Biochemist: The target is the glutaredoxin-like protein NrdH from Bacilli: MVTVFSKNNCMQCNMVKKWLADKAVQFKEINIDDEPQYIEQIKAMGFMAAPIIVKDEVSFSGFRPAELAKLV

The starting antibody Fv, numbered sequentially along its heavy (H:) and light (L:) chains, is: VH: QVQLQQPGAELVKPGASVKLSCKASGYTFTEAVMNWVKQRPGQGLEWIGNVFPNDDDTNYNEKFKNKATLTVDTSSSTAYMQLSSLTSDDSAFYYCVRTFSTGSIYWGQGTLVTVSA VL: EIVMTQAAPSVPVTPGESVSISCRSSKSVRKVFGQRLLNWFLQRPGQSPQLLIYRASNRASGVPDRFSGSGSETAFTLRTSRVEAEDVGVYYCMQQHSLKWTFGSGTKLELK

Predicted structure:
């Protein structure tokens, strides 16, 4: 299960969600403006800005097609 | 291509302060965390604290909370650590350590601080 | 407070030998997104530390495949097979927790 951590007014978050939808990849979205309890965990993984994408051992931030392709 | 430039040495007097620099290049400064680590010669590693350059969040080892102050200057891609009220116990190597993700950790070469009358 | 213990301060080895170095956490290493943030570093004489293993079992880029990491919860092991002269130095485990780092005391690997 792919999880996408997003924020309000986030262009790259929208790009990631569209990319995943276009590839028929199911994902869970967590908006960290609504659920700020996730911020410490995101920072602990070394990520600074939304979107943050997590599946199993794969994690990265930003709209990165090469990393997103690993989720298909 | 990540580079962390630290001065090789600083000689300082007891009771003074010193501000150590770590100039970063080869990556986007605001996308990675900067940590600082102390190592007395011939001894182990102690984490001092970190700074998140994107929002200036800082976290300190309780032992160093009244000794070290961590700041960044994003316009020059430089992290700083100020050490105050120096004593001989502060004589050590001080490393800046950049982390991007859990698997991307890069150490500077360290600055040797010598506190001597 | 979390304490990271490396019970052996020094391990003498003969080249070609296989070696294991242990690290124990005083509290279970919590998972962050299913990952235990336990790292291993090597500090060769006169050098700054170098990342060898991250997230308990993943080799960092450029690290020879003779190095491996394993363990769970409180007990972690770094293993190097067929020890070489460049493997001499001090090995540190480190746990990242609550945005803070805690290092182990170090284990020096020395040639006999």
């Amino acid at each position: 299960m792919v999880t996408v951590f997003s924020k309000n007014n986030c262009m790259q978050c929208n790009m990631v969600k569209k990319w995943l939808a276009d590839k028929a990849v199911q994902f869970k979205e967590i908006n960290i403006d609504d659920e700020p309890q996730y911020i410490e965990q995101i920072k602990a993984m070394g990520f600074m800005a939304a979107p943050i994408i997590v599946k199993d051992e794969v994690s990265f931030s930003g709209f990165r097609p090469a990393e997103l392709a690993k989720l298909v | 291509q990540v580079q962390l430039q630290q001065p090789g040495a600083e000689l300082v007097k007891p009771g003074a302060s010193v501000k150590l620099s770590c100039k970063a290049s080869g990556y986007t400064f605001t996308e990675a965390v900067m940590n600082w680590v102390k190592q007395r010669p011939g001894q182990g590693l102690e984490w001092i604290g970190n700074v998140f350059p994107n929002d200036d969040d800082t976290n300190y080892n309780e032992k160093f909370k009244n000794k070290a102050t961590l700041t960044v200057d994003t316009s020059s891609s430089t992290a700083y650590m100020q050490l105050s009220s120096l004593t001989s116990d502060d004589s050590a190597f001080y490393y800046c350590v950049r982390t991007f993700s859990t698997g991307s950790i890069y150490w500077g070469q360290g600055t040797l601080v010598t506190v001597s009358a | 407070e979390i304490v990271m213990t490396q019970a052996a301060p020094s391990v003498p080895v003969t080249p070609g030998e296989s070696v294991s170095i242990s690290c124990r956490s005083s509290k279970s290493v919590r998972k962050v997104f299913g990952q235990r943030l336990l790292n291993w570093f090597l500090q060769r004489p006169g050098q700054s530390p170098q990342l060898l293993i991250y997230r308990a079992s993943n080799r960092a880029s450029g690290v020879p495949d003779r190095f491996s990491g394993s363990g769970s919860e409180t007990a972690f092991t770094l293993r190097t097979s067929r020890v070489e002269a460049e493997d001499v130095g001090v090995y540190y485990c480190m746990q990242q927790h609550s945005l803070k780092w805690t290092f182990g005391s170090g284990t020096k690997l020395e040639l006999k």

Structural biologist: Every structure and outcome here is a computed prediction, not a measurement.

Biochemist: H:Ala32 in CDR-H1 grazes the target's Met48, H:Phe52 in CDR-H2 rests against Lys43 and Met48, and L:Val32 in CDR-L1 meets Gln41, Ala44 and Met45. Will the target be bound less tightly after H:A32D/H:F52W/L:V32L?

Structural biologist: Yes, less tightly, the prediction says. The variant cannot be placed reliably. Larger side chains may crowd the target's helix, but no single substitution can be blamed.

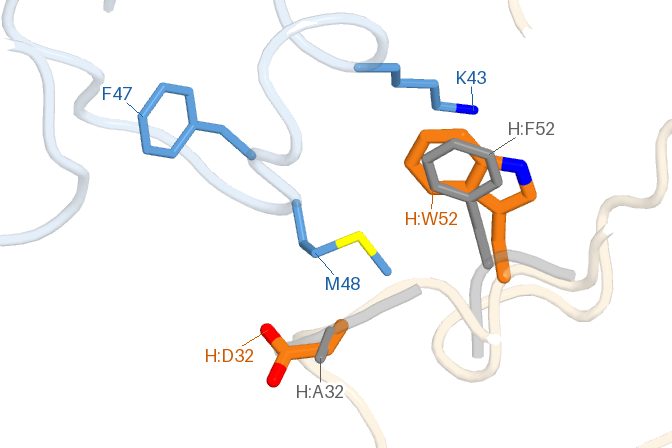
H:F52W and H:A32D overlaid on the earlier pose near Lys43, Phe47 and Met48, with old side chains gray, new ones orange and target residues blue. In every panel, a dashed line is a polar contact in that particular model; the discussion ignores those that don't recur across predictions.

Biochemist: H:Thr99 in CDR-H3 makes no lasting target contact. Would you expect H:T99F to loosen the binder's hold?

Structural biologist: No, it is predicted to tighten it, making this the running best. The ring reaches Ala44, Met45 and Gly46, where the target's helix becomes a loop, and probably covers nonpolar surface that threonine cannot reach.

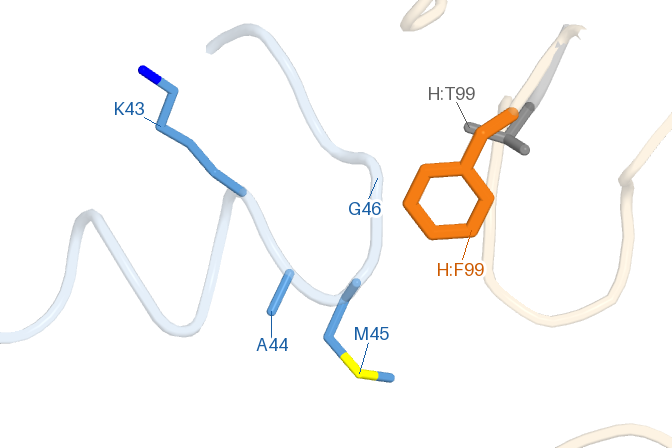
H:T99F beside Lys43, Ala44, Met45 and Gly46.

Biochemist: L:Phe33 in CDR-L1 sits among the target's Phe5, Gln41, Ile42, Met45 and Val54. How does L:F33N alter the interaction?

Structural biologist: The modelled interaction is greatly diminished, with no trustworthy arrangement of the complex. A small polar amide presumably cannot fill this largely hydrophobic pocket between helix and strands.

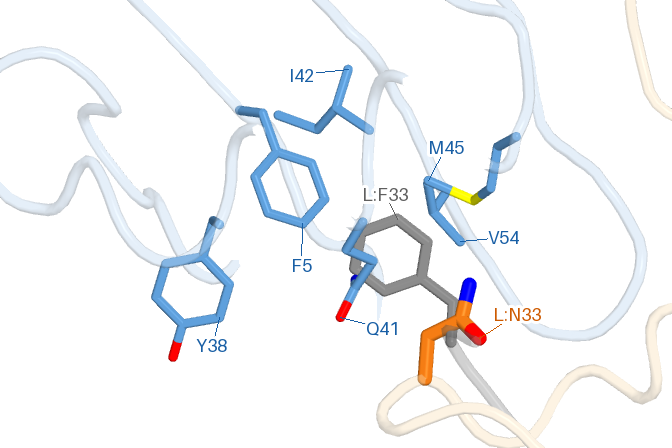
L:F33N with Phe5, Tyr38, Gln41, Ile42, Met45 and Val54.

Biochemist: H:Phe52 touches Lys43 and Met48, and L:Gln96 in CDR-L3 hydrogen-bonds to Ala44's backbone. True or false: H:F52Y/L:Q96E and the running best bind about equally?

Structural biologist: False; the variant is predicted to bind better, and both substitutions carry forward. H:Tyr52 keeps the ring's contacts and adds a hydrogen bond to Lys43's backbone. L:Glu96 touches Ala44 without the old bond. Elsewhere, L:Arg30 forms a salt bridge with Glu40, and L:Arg55 engages Met45. These new links may help, but neither substitution earns separate credit.

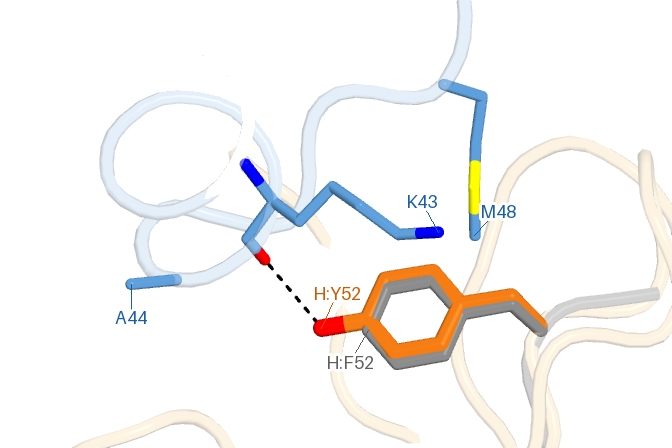
H:F52Y beside Lys43, Ala44 and Met48.

Biochemist: H:Ile105 in CDR-H3 has no stable target contact, and L:Ser98 in CDR-L3 brushes Glu40. Up, down or flat for H:I105F/L:S98K?

Structural biologist: Down, by prediction. H:Phe105 stays clear of the target, and the lysine only brushes Glu40, forming no salt bridge. L:Arg55 gains a bond to Glu57's backbone, but L:Phe33 loses Phe47 and L:Gln35 loses Met45 and Glu57, suggesting that CDR-L1 sits less snugly.

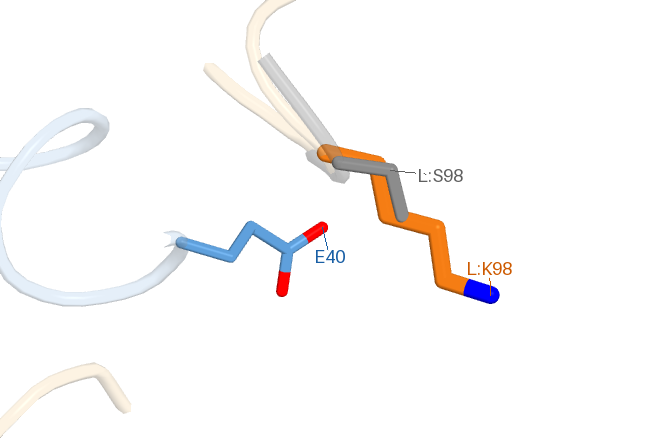
L:S98K near Glu40.

Biochemist: H:Phe99 covers Ala44, Met45 and Gly46, while L:Gln35 in CDR-L1 touches Met45 and bonds to Glu57's backbone. Will binding be less tight after H:F99L/L:Q35R?

Structural biologist: Yes, less tight in the model. Leucine retains only Gly46, and arginine keeps Met45 but bonds to Asp56's backbone instead. L:Phe33 also loses Phe47, and L:Arg55 its bond to Met45. Reduced coverage of the helix end is plausible, though either substitution could be responsible.

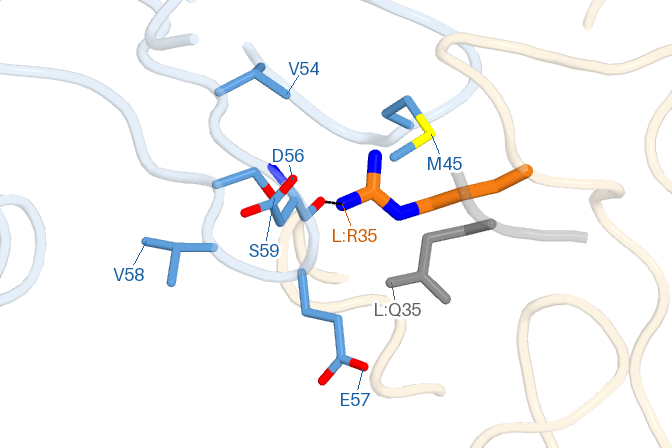
L:Q35R with Met45, Val54 and Asp56 through Ser59.

Biochemist: H:Ile105 holds no target residue. Would you expect H:I105F alone to loosen the grip?

Structural biologist: Yes, the predicted grip loosens greatly, although the ring also stays off the target. H:Thr102 gains Met45 and L:Val32 gains Ala44, while H:Ser101 loses Gly46, L:Phe33 loses Phe47 and L:Gln35 loses Met45. The effect looks indirect, perhaps through repositioned loops.

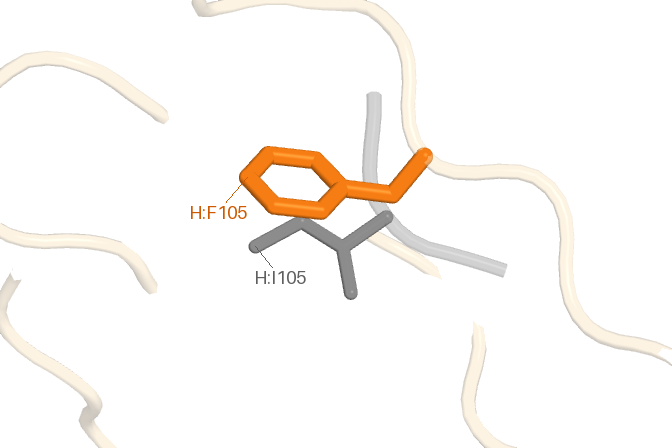
H:I105F, with no target residue close enough to draw.

Biochemist: H:Met34 in CDR-H1 and H:Ile105 lack lasting target contacts; H:Tyr52 touches Lys43 and Met48 and bonds to Lys43's backbone. How does H:M34S/H:Y52F/H:I105F alter the interaction?

Structural biologist: The computed interaction is enhanced, and all three enter the running best. H:Ser34 and H:Phe105 stay off the target, and H:Phe52 touches only Lys43. H:Pro53 gains Met48, while L:Glu96 comes close to the like-charged Glu40. The contacts don't explain the gain. Since H:I105F alone fares badly, its effect seems to depend on the accompanying substitutions.

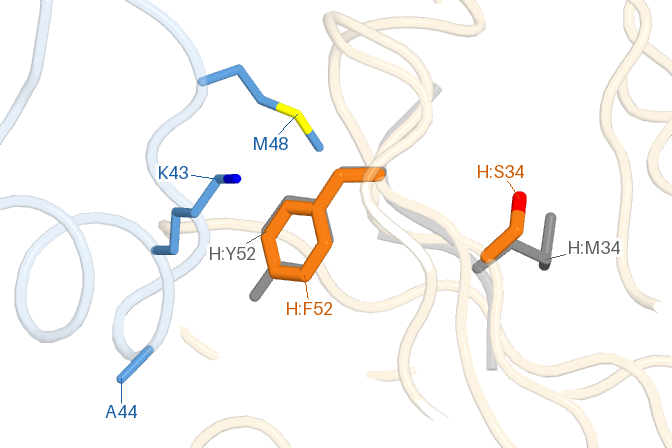
H:Y52F and H:M34S with Lys43, Ala44 and Met48.

Biochemist: L:Arg55 in CDR-L2 lies against Met45 and hydrogen-bonds to its backbone. True or false: L:R55I binds about as well as the running best?

Structural biologist: False; predicted binding is far worse. Isoleucine makes no lasting contact, and despite gains elsewhere, H:Ser101 loses Gly46, L:Phe33 loses Phe47 and L:Gln35 loses Met45. Arginine's reach and hydrogen-bond donors probably suit the exposed carbonyl at the helix end, and isoleucine offers neither.

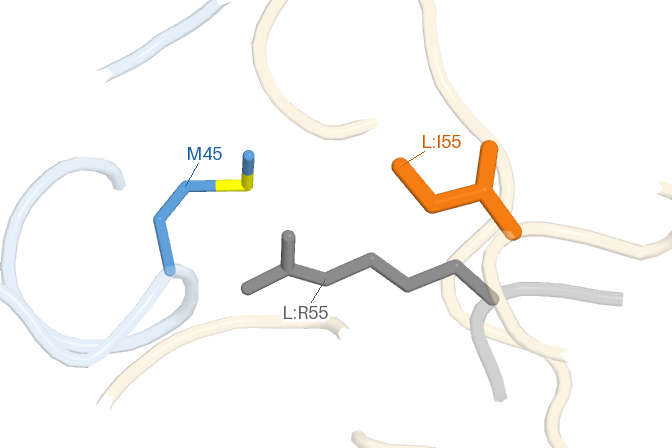
L:R55I near Met45.

Biochemist: H:Phe99 now touches Met45 and Gly46, and L:Phe33 fills the pocket of Phe5, Gln41, Ile42, Met45, Phe47 and Val54. Up, down or flat for H:F99L/L:F33M?

Structural biologist: Sharply down in the prediction. Methionine reaches the same pocket residues, but leucine merely skims Ala44 and Gly46, and L:Arg30's salt bridge to Glu40 disappears. Flat, rigid rings may fit these sites better, though the two effects can't be separated.

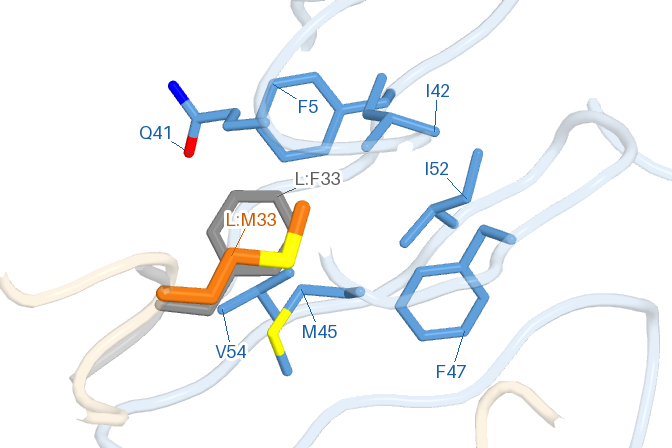
L:F33M among Phe5, Gln41, Ile42, Met45, Phe47, Ile52 and Val54.

Biochemist: H:Ala32 grazes Met48, while H:Asp55 and H:Asp57 in CDR-H2 both form salt bridges with Lys43. Will the target be held less tightly after H:A32Y/H:D55H/H:D57E?

Structural biologist: Yes, far less tightly, as modelled. Tyrosine still only grazes Met48, glutamate preserves its salt bridge, and histidine loses contact. CDR-H3 contacts rearrange, and CDR-L1 loses some with Met45 and Phe47. Removing a negative charge beside Lys43 is a likely contributor, though it is not isolated here.

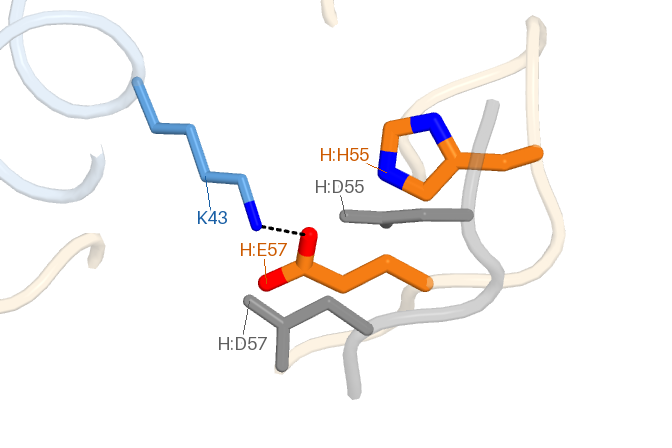
H:D57E and H:D55H beside Lys43.

Biochemist: H:Ser101 in CDR-H3 lies against Gly46 and Phe47. Would you expect H:S101T to loosen the hold?

Structural biologist: Yes, the computed hold loosens. Threonine touches the same residues, but L:Gln35 loses Met45. The added methyl may be awkward so near the target's loop, though the contacts don't establish that.

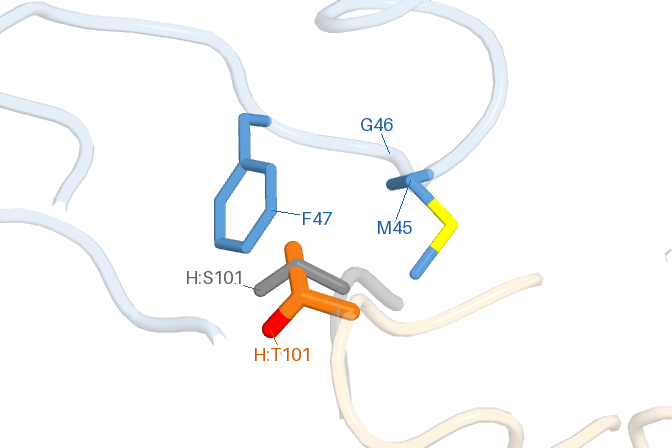
H:S101T beside Met45, Gly46 and Phe47.

Biochemist: H:Glu31 in CDR-H1 skims Met48, and L:Gln35 touches Met45 and bonds to Glu57's backbone. What does H:E31Y/L:Q35K do to the interaction?

Structural biologist: It is predicted to be greatly diminished. Tyrosine only brushes Gly46 and Met48, while lysine trades glutamine's contacts for a salt bridge with Glu57. An exposed charge pair may be poor compensation, but the tyrosine could also be at fault.

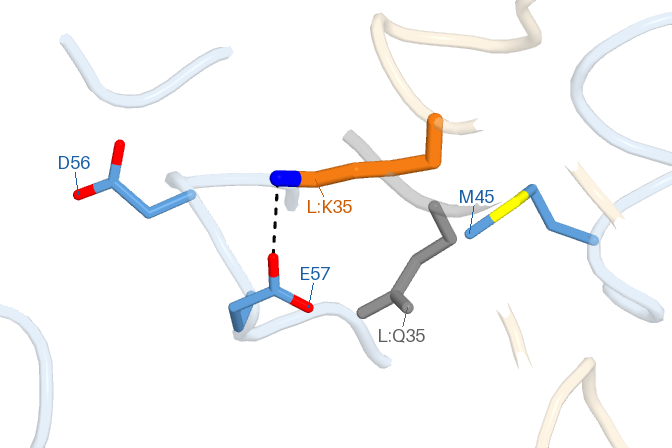
L:Q35K near Met45, Asp56 and Glu57.

Biochemist: H:Pro53 in CDR-H2 rests against Met48. True or false: H:P53F and the running best bind about equally?

Structural biologist: False; the model has the variant binding worse. Phenylalanine touches Met48, but H:Val33 and H:Asn54 lose it, including the asparagine's hydrogen bond to its backbone. Compact, rigid proline probably keeps those neighbors in position.

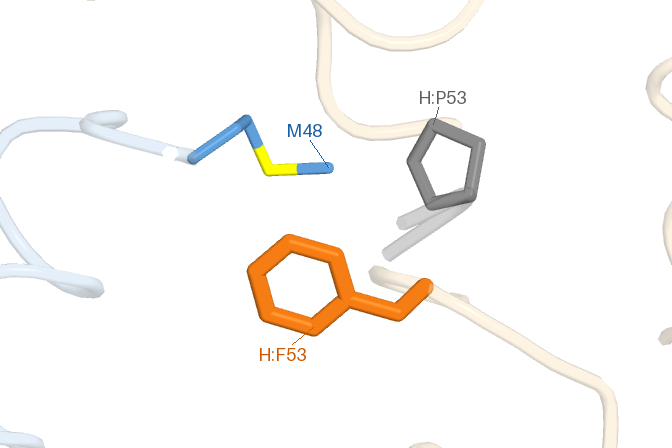
H:P53F beside Met48.

Biochemist: H:Phe52 lies against Lys43. Up, down or flat for H:F52D?

Structural biologist: Down, computationally. Aspartate forms a salt bridge with Lys43, yet H:Pro53 and H:Asn54 lose Met48. The lysine already has acidic partners, so another probably adds less than a ring that covers its aliphatic stem and supports CDR-H2.

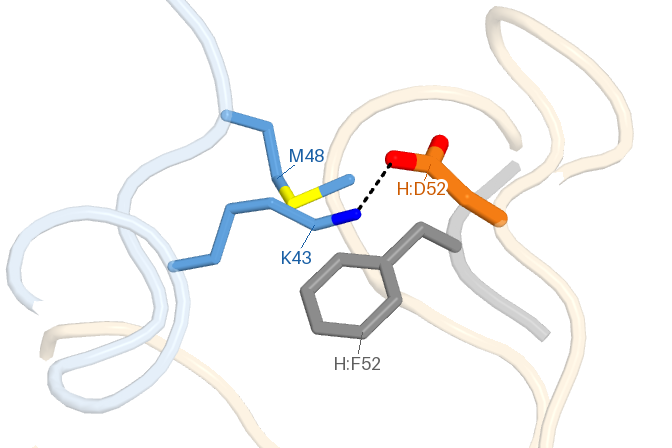
H:F52D with Lys43 and Met48.

Biochemist: H:Phe52 meets Lys43, H:Phe99 meets Met45 and Gly46, and L:Arg55 touches and hydrogen-bonds to Met45. Will binding be less tight after H:F52L/H:F99K/L:R55E?

Structural biologist: Yes, far less tight by prediction, and the binder's placement becomes uncertain. Both rings go, and glutamate cannot donate arginine's hydrogen bond. Any of these losses could contribute.

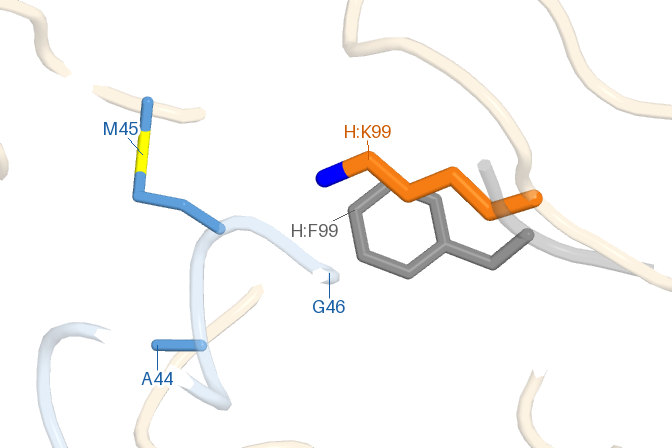
H:F99K overlaid on the earlier pose near Ala44, Met45 and Gly46.

Biochemist: With H:Phe99 against Met45 and Gly46, would you expect H:F99V to loosen the hold?

Structural biologist: Yes, it is predicted to loosen. Valine makes no lasting target contact, and L:Glu96 loses Ala44. Like the original threonine, valine seems too short, so hydrophobicity without reach is probably insufficient.

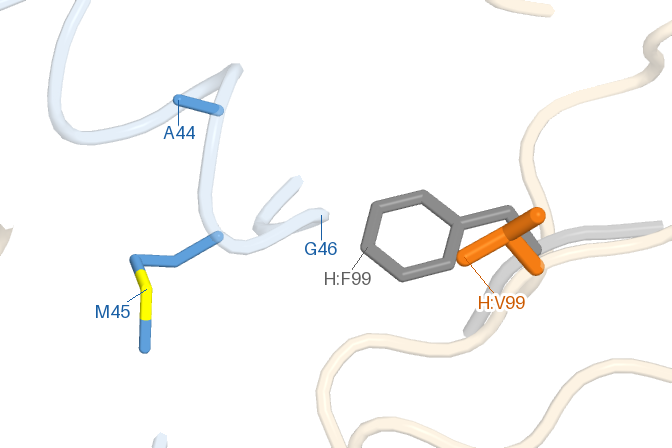
H:F99V near Ala44, Met45 and Gly46.

Biochemist: Which design comes out best overall?

Structural biologist: The one carrying H:M34S/H:T99F/H:I105F/L:Q96E, with H:Phe52 restored. It is predicted to bind far better than the start, with a confidently modelled interface: VH: QVQLQQPGAELVKPGASVKLSCKASGYTFTEAVSNWVKQRPGQGLEWIGNVFPNDDDTNYNEKFKNKATLTVDTSSSTAYMQLSSLTSDDSAFYYCVRFFSTGSFYWGQGTLVTVSA VL: EIVMTQAAPSVPVTPGESVSISCRSSKSVRKVFGQRLLNWFLQRPGQSPQLLIYRASNRASGVPDRFSGSGSETAFTLRTSRVEAEDVGVYYCMQEHSLKWTFGSGTKLELK

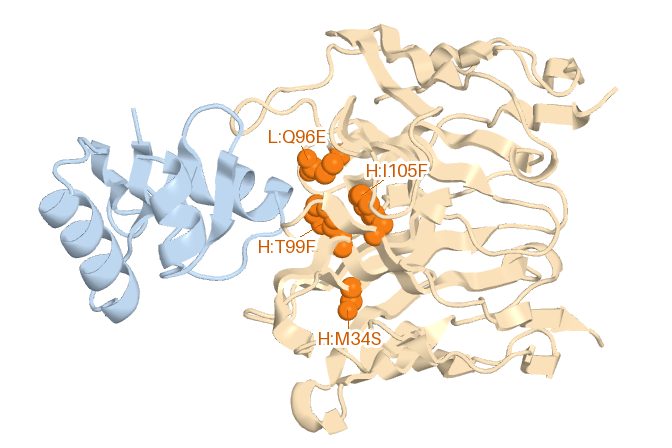
The final complex, with the target pale blue, the binder pale orange and side chains that differ from the start as orange spheres.

Biochemist: What does this target want from a binder?

Structural biologist: The predictions favor a close fit around the target's Glu40 to Met48 stretch, anchored by aromatic rings: L:Phe33 in the hydrophobic pocket, H:Phe99 over Met45 and Gly46, and phenylalanine or tyrosine at H:52 against Lys43.

Around these, they favor a long hydrogen-bond donor, L:Arg55, at Met45's backbone, a small H:Ser101 beside Gly46 and Phe47, and H:Pro53 with H:Val33 and H:Asn54 around Met48. The best design also pairs H:Asp55 and H:Asp57 with Lys43, L:Arg30 with Glu40, and neutral L:Gln35 with Glu57's backbone.

They disfavor a small polar residue in the pocket, short side chains at H:99 or L:55, added bulk at H:53 or H:101, and giving up close packing for a salt bridge. Even H:105, off the target, matters, with phenylalanine favored there only alongside H:M34S/H:Y52F.